# Fitting a minibinder to a bacterial thiol-disulfide oxidoreductase

A largely nonpolar surface offers few charges or hydrogen bonds to steer a partner into place, so recognition depends heavily on shape. That is the problem at this site on a bacterial thiol-disulfide oxidoreductase, where mostly helical segments present aliphatic and aromatic side chains, along with an arginine, to a 69-residue minibinder.

Target sequence: MTAQLHVVFDGNCGFCTRAVGWAQKLDRGHRVELHASQVPGVLDRFGVTPEQADAAVWAVREEWGVGGHAVGGAHAVAVVLDTALGIHVTERVYGLPLIGRALEAAYRWVAEHRRHFPGVTPWCEQHPGQCGPGH

Starting binder: PPFAALFPSPRAAAIAATVIGVFLSFLLITILDGEREEEDGEGGEDDRFFRRLKRFFVRNVRRLRRLLN

The predicted pose of the binder on its target:
């Protein structure tokens, strides 16, 4: 079985690396595959710009193919949680107008303050041969 | 308007509340895990609180799965 969901995260960000590490721990069924945005070809494969990858985490479902359907931010977190946990409701709750805005605000607050949160060794430092020159 | 008024049934409202709790708990766990490591590796009150938070998260995930199945 191939992965059902691909997650594009900032591999030079220790906090981001920690966050996707927790998502991977939740993913008992191995449905989620992680991709550092600094790995050559990842951004092109999933249709995510470097600016988008720097601003937020992105998720792309395997069933929709690569490119054109990436979701980011709190939307991506909702999709990741659904996929990792094997449920189908987190994204539906995110889709509610007022609730989605509140969850996005919470995600944005965390993302804006990520420099104040300690992280682990960035993923690209753990896997230096896999990451290309910066973007 | 009350949160429950957004939904056609109490079950739908309960599922939504649990989903929101899981989402927010996940963000908080990620934050606190980083702060715990930075403070030190000795363990103590922060370690105990962090374990309680993880248990709360896991309980809500299990509740959500039961509500859906």
């Amino acid at each position: 079985m191939t992965a059902q969901l691909h997650v594009v995260f900032d591999g030079n960000c220790g906090f981001c690396t920690r966050a996707v590490g927790w998502a991977q721990k939740l993913d008992r069924g191995h449905r989620v595959e992680l991709h550092a945005s600094q790995v050559p070809g990842v951004l092109d494969r999933f249709g995510v710009t470097p600016e988008q990858a720097d601003a937020a985490v992105w998720a792309v479902r395997e069933e929709w193919g690569v490119g054109g359907h990436a979701v980011g931010g709190a939307h991506a977190v909702a999709v990741v949680l659904d996929t990792a946990l094997g449920i189908h409701v987190t994204e539906r709750v995110y889709g509610l107008p007022l609730i989605g805005r509140a969850l996005e605000a919470a995600y944005r607050w965390v993302a804006e303050h990520r420099r104040h949160f300690p992280g682990v060794t960035p993923w690209c430092e753990q896997h230096p041969g896999q990451c290309g020159p910066g973007h | 308007p009350p949160f429950a008024a957004l939904f056609p049934s109490p079950r739908a409202a309960a599922i939504a509340a649990t989903v929101i709790g899981v989402f927010l708990s996940f963000l908080l766990i990620t934050i606190l895990d980083g702060e715990r490591e930075e403070e030190d590796g000795e363990g103590g009150e922060d370690d105990r609180f962090f374990r309680r938070l993880k248990r709360f998260f896991v309980r809500n995930v299990r509740r959500l799965r039961r509500l859906l199945n």

All structures here, and all judgments of whether a change helps, hurts or preserves binding, are computed rather than measured. Each candidate is built on the working design, the best so far, and replaces it only if predicted to bind better.

## I29Y and F57L

The binder's Ile29 rests on target Trp22, and its Phe57 on target Leu26. Together, I29Y and F57L are likely detrimental to binding relative to the working design. The candidate has no reliable modelled structure, and neither change can be blamed alone.

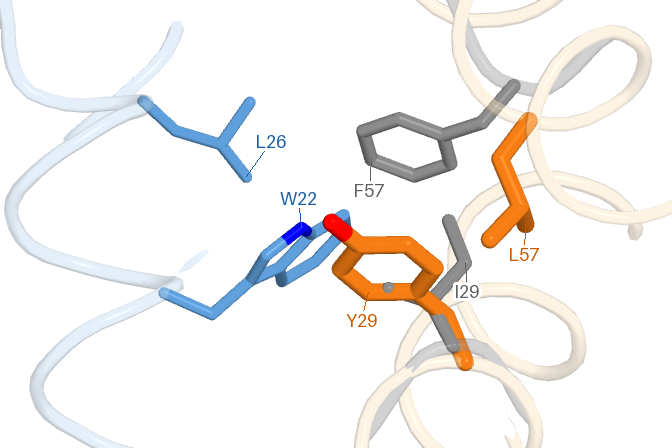
I29Y and F57L beside target Trp22 and Leu26, with old side chains gray, new ones orange and target residues blue. Throughout, dashed lines are the polar contacts of just the one model drawn; some don't hold up in repeat predictions, and the text doesn't count them.

## F26V

Binder Phe26 lies among target Trp22, Ala23, Leu26, Val77 and Leu81. When you put F26V into the binder, predicted affinity falls. The new contacts are uncertain, but valine is probably too short to span this patch.

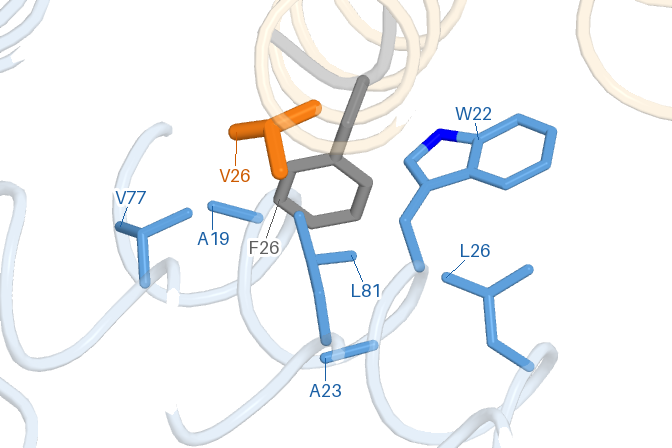
F26V, overlaid on the earlier pose, with target Trp22, Ala23, Leu26, Val77 and Leu81.

## E38Y

Binder Glu38 touches Pro118 in a target loop. After E38Y, the binder is expected to hold on about as tightly as the working design does. The tyrosine cannot be placed with confidence, though the tie suggests that the charge is dispensable. Glutamate stays.

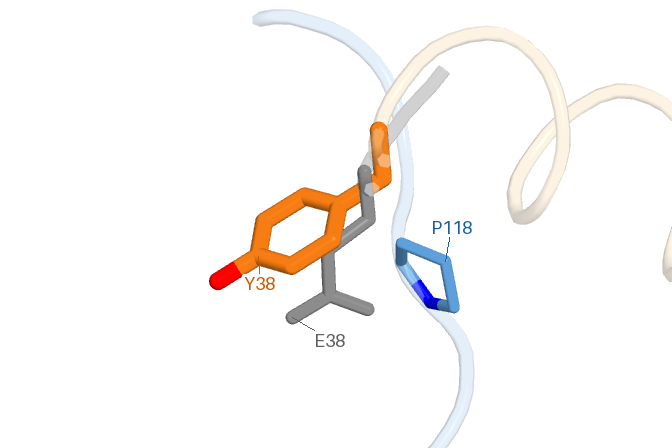
E38Y beside target Pro118.

## E35L

Binder Glu35 also meets target Pro118. Prediction places E35L below the working design. No dependable structure explains why; perhaps this position is exposed enough to water to favor a polar side chain.

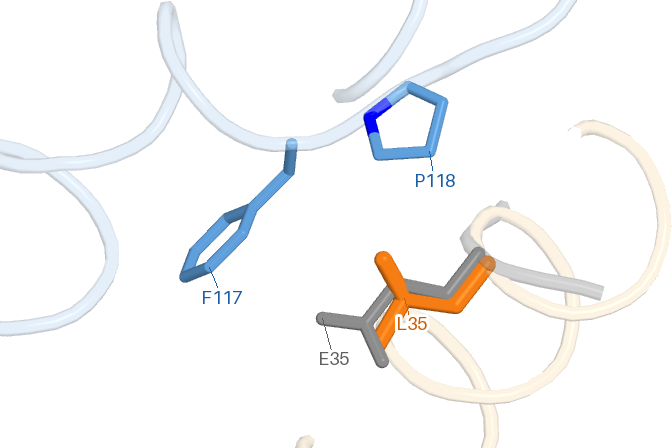
E35L with target Phe117 and Pro118.

## E38W

E38W puts tryptophan where binder Glu38 contacts target Pro118. The takeaway is that computed binding deteriorates. The geometry is unresolved, but since tyrosine is tolerated, the larger indole ring may be hard to accommodate.

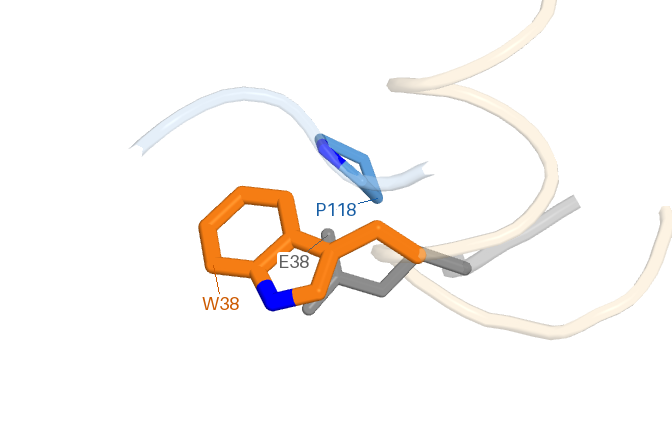
E38W next to target Pro118.

## V19F

Val19, in the binder's first helix, nestles against target Val89, Thr90 and Val93. V19F is predicted to harm binding. Where the ring would settle is unclear, though it plausibly crowds a space suited to valine.

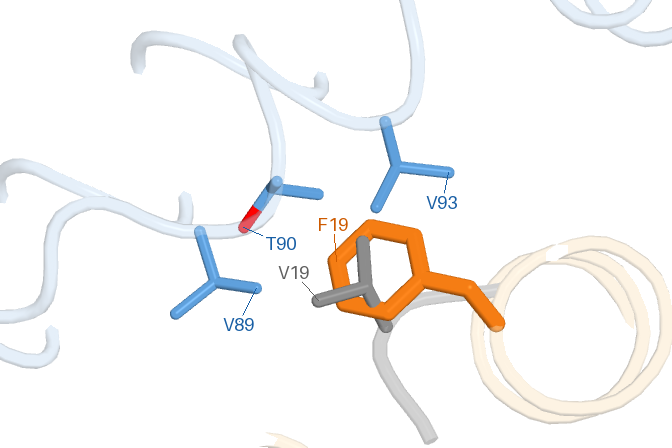
V19F with target Val89, Thr90 and Val93.

## L27E

Binder Leu27 only grazes target Ala106, Tyr107 and Val110. With L27E in the binder, modelled affinity drops. No trustworthy pose emerges, but a carboxylate in these largely nonpolar surroundings could lose water without gaining a partner.

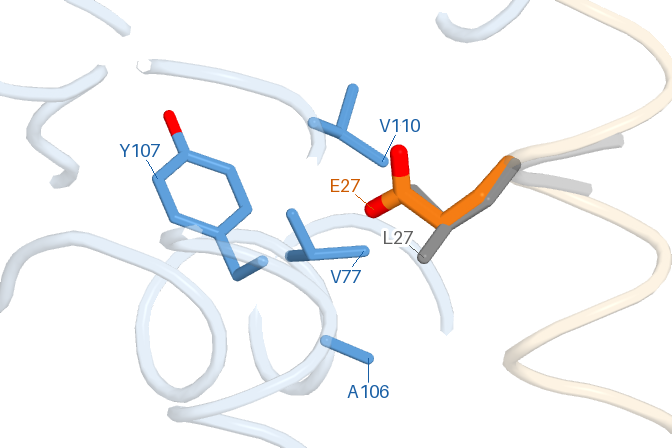
L27E among target Val77, Ala106, Tyr107 and Val110.

## I29A

I29A trims binder Ile29, which leans on target Trp22. The resulting binder is predicted to hold on more loosely than the working design. Its placement is uncertain, but a methyl group would presumably cover less of the tryptophan ring.

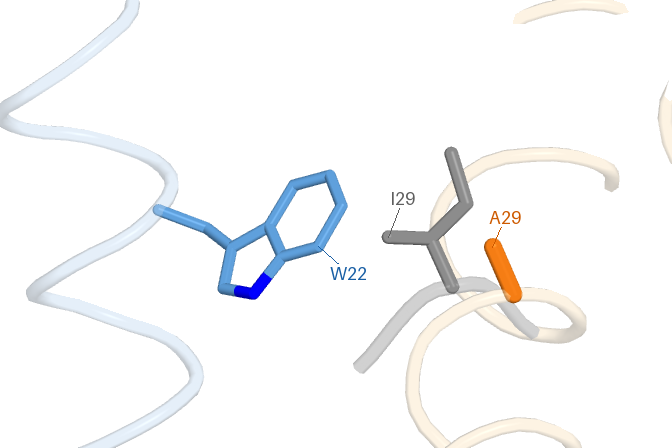
I29A beside target Trp22.

## E38A

E38A removes most of the binder's Glu38 side chain, a neighbor of target Pro118. The calculation puts it level with the working design. Although the contacts cannot be established, this again suggests that the glutamate contributes little. The change is not kept.

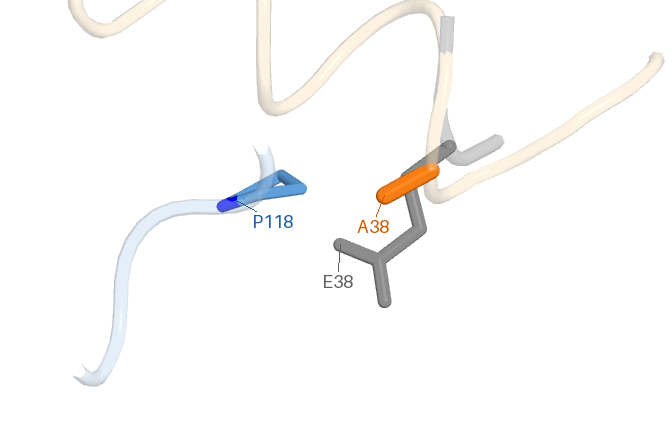
E38A near target Pro118.

## I15M and F26L

Binder Ile15 touches target Val89, while binder Phe26 fills the patch that includes target Trp22, Leu26 and Leu81. For I15M with F26L, the upshot is weaker predicted binding. There is no reliable pose. Losing the ring would fit the F26V result, but the methionine may also contribute.

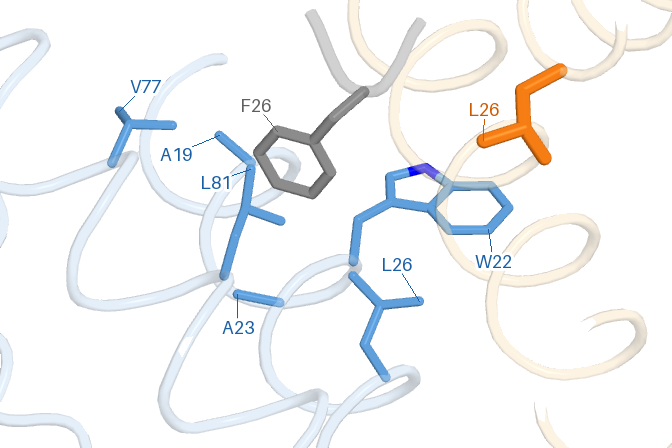
F26L, overlaid on the earlier pose, with target Trp22, Ala23, Leu26, Val77 and Leu81.

## T30P and I31Q

Binder Thr30 contacts target Phe15, Arg18 and Ala19, and binder Ile31 contacts target Phe15 and Phe117. T30P with I31Q is predicted to benefit binding, and the pair enters the working design.

Binder Pro30 sits against target Arg18 and Ala19, with a backbone hydrogen bond to the arginine, while binder Gln31 retains both phenylalanine contacts. Binder Leu27 now engages target Val77, Tyr107 and Val110, although binder Asp33 and Phe50 lose touch with target Trp22. Proline restricts the backbone and may reseat this stretch of helix, but this candidate cannot separate the two changes.

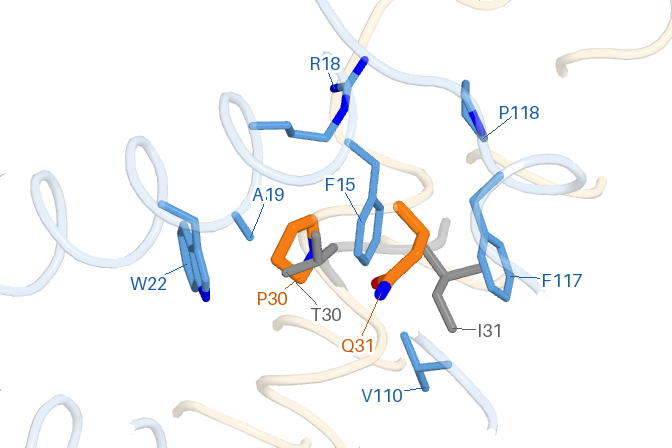
T30P and I31Q with target Phe15, Arg18, Ala19 and Phe117.

## F3Y and F23I

Phe3, in a binder loop, just brushes target Ile99, whereas binder Phe23 is surrounded by target Ala74, Val77, Ala78, Leu81 and Leu103. When you introduce F3Y and F23I, predicted affinity falls sharply. The complex cannot be modelled confidently. An underfilled pocket at binder position 23 seems the likelier cause, though neither change is tested alone.

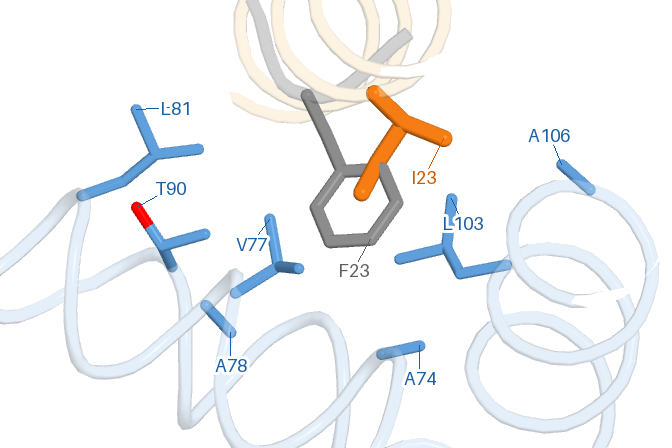
F23I, overlaid on the earlier pose, with target Ala74, Val77, Ala78, Leu81 and Leu103.

## Q31F and L68V

Binder Gln31 meets target Phe15 and Phe117, and Leu68, in the binder's second helix, meets target Ile87 and Val89. After Q31F and L68V, the expected grip is about as tight as the working design's, so neither is kept. The phenylalanine adds a contact with target Trp109, while the valine no longer reaches target Ile87. A gain and a loss may cancel, or both may matter little.

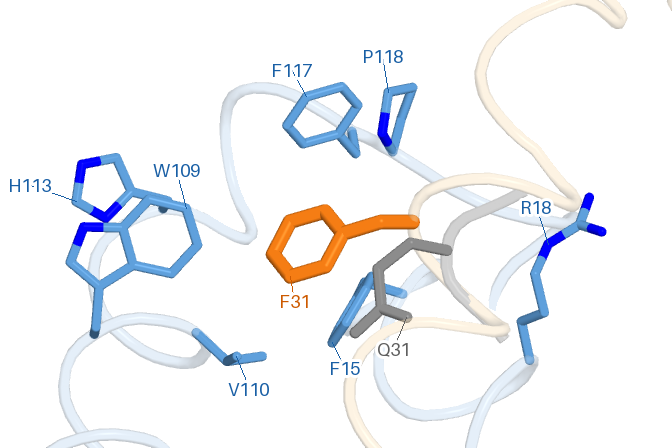
Q31F with target Phe15, Trp109 and Phe117.

## F49A

Phe49, in the binder's second helix, makes no lasting contact with the target. Computation ranks F49A above the working design, and it is carried forward.

The alanine makes no steady contact either. Elsewhere, binder Pro30 gains target Phe15, binder Gln31 gains target Val110, and binder Asp33 recovers its hydrogen bond to target Trp22, while binder Phe57 loses contact with that tryptophan. The effect seems indirect, perhaps a shift in how the helices settle.

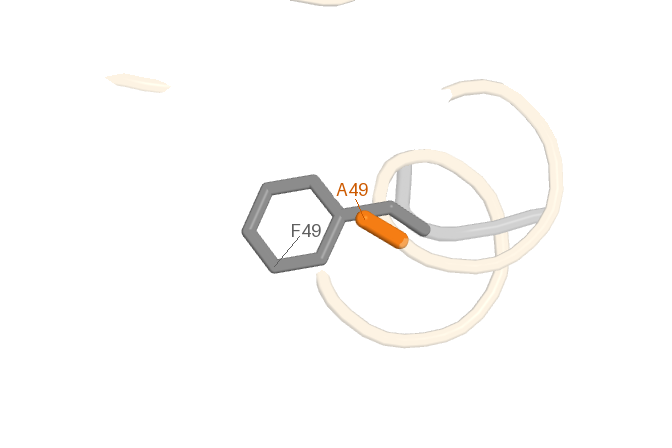
F49A, with no target residue close enough to be drawn.

## I20W

Binder Ile20 lies against target Ile99. The verdict on I20W is that predicted binding deteriorates greatly. No clear pose is available, but so large a ring may wedge the first helix away from the target.

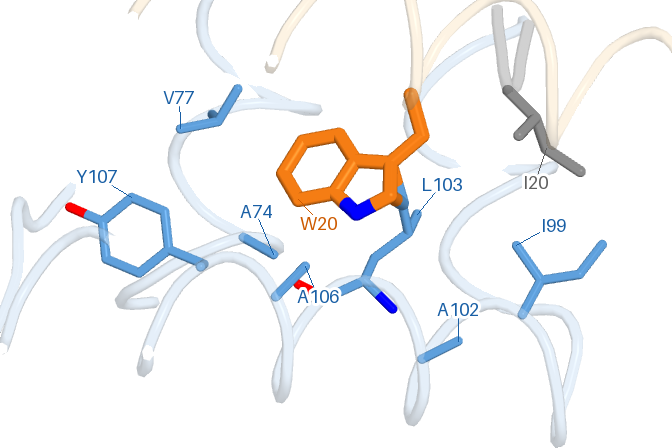
I20W with target Ile99, Ala102, Leu103 and neighboring residues.

## L27V

In the working design, binder Leu27 contacts target Val77, Ala106 and Tyr107. L27V is likely neutral for binding, by prediction, so leucine stays. Valine touches target Val110 instead. Read alongside L27E, this suggests that nonpolar character matters more here than exact length.

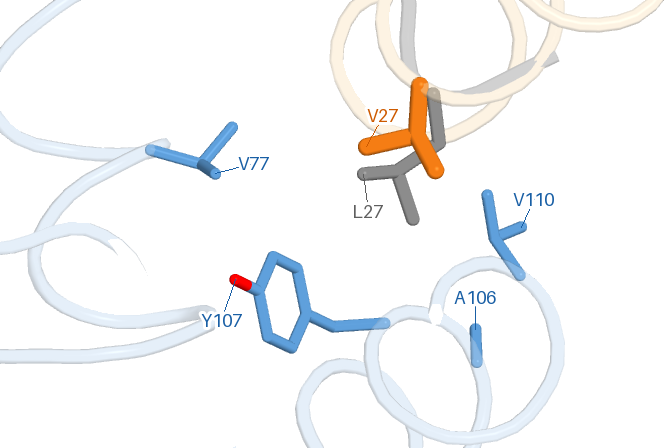
L27V among target Val77, Ala106, Tyr107 and Val110.

## F50W

Binder Phe50 rests against target Trp22 in the working design. Put F50W into the binder, and computed affinity declines. The new ring finds no steady target contact, binder Asp33 loses its hydrogen bond and packing with target Trp22, and binder Gln31 loses target Val110. The extra bulk probably disturbs the neighboring fit.

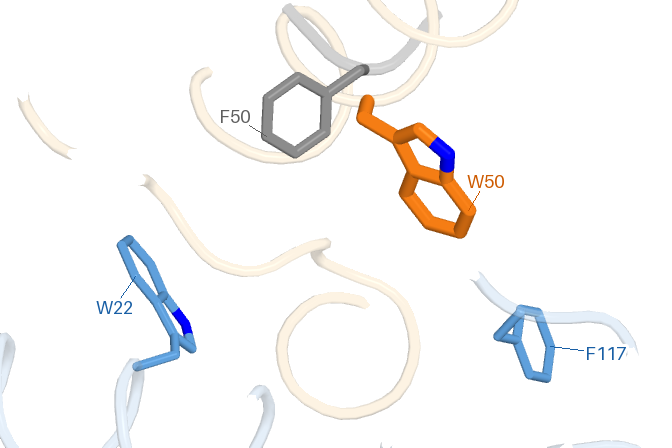
F50W with target Trp22 and Phe117.

## Q31I

Binder Gln31 now sits among target Phe15, Val110 and Phe117. After Q31I, which restores the starting residue, the binder is predicted to hold on far more tightly than the working design does, and the change is kept.

Isoleucine touches the same residues, so the likely gain is chemical: a branched hydrocarbon replaces an amide that is costly to bury. Phenylalanine brought no net gain here, perhaps because of its shape or the accompanying L68V. The result also hints that proline drove the earlier paired improvement.

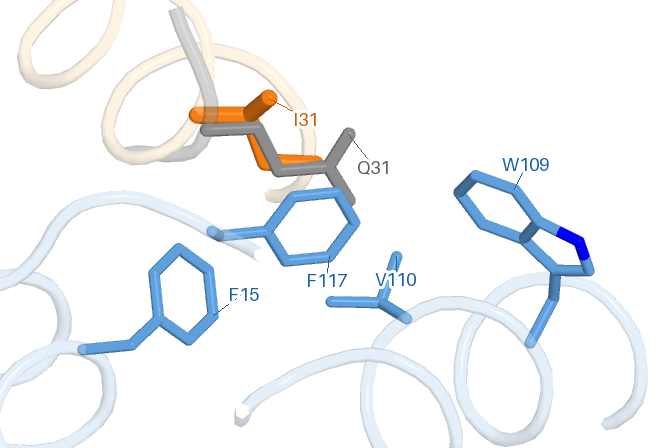
Q31I with target Phe15, Trp109, Val110 and Phe117.

## The final design: T30P and F49A

The best design overall differs from the start by T30P and F49A, and is predicted to bind far better, with a confidently modelled interface.

Final binder: PPFAALFPSPRAAAIAATVIGVFLSFLLIPILDGEREEEDGEGGEDDRAFRRLKRFFVRNVRRLRRLLN

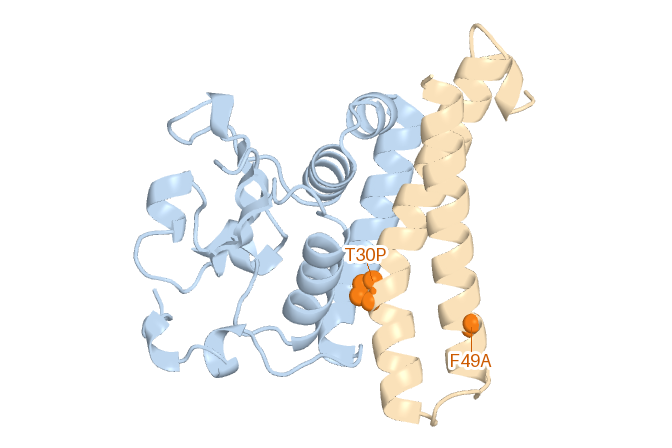
The final complex, with the target pale blue, the binder pale orange and the T30P and F49A side chains as orange spheres.

## What this target wants

The predictions favor a closely fitted nonpolar face on the binder's first helix. Phe23 and Phe26 supply its aromatic core, flanked by medium-sized aliphatic side chains at binder positions 19, 20, 27 and 29. They also favor binder Pro30 beside target Arg18, binder Ile31 against target Phe15, Val110 and Phe117, and alanine over phenylalanine at binder position 49, outside the direct interface.

In the final model, binder Asp33 and Glu37 form salt bridges with target Arg18, and the second helix covers target Trp22, Leu26, Leu85, Ile87 and Val89, though most of these contacts are not tested individually. Binder position 38 accepts glutamate, alanine or tyrosine.

On the binder, the predictions argue against shrinking the core rings or Ile29, placing glutamate at 27 or glutamine at 31, and swapping Glu35 for leucine. They also discourage simply adding bulk: phenylalanine at 19 and tryptophan at 20, 38 or 50 all lower predicted binding.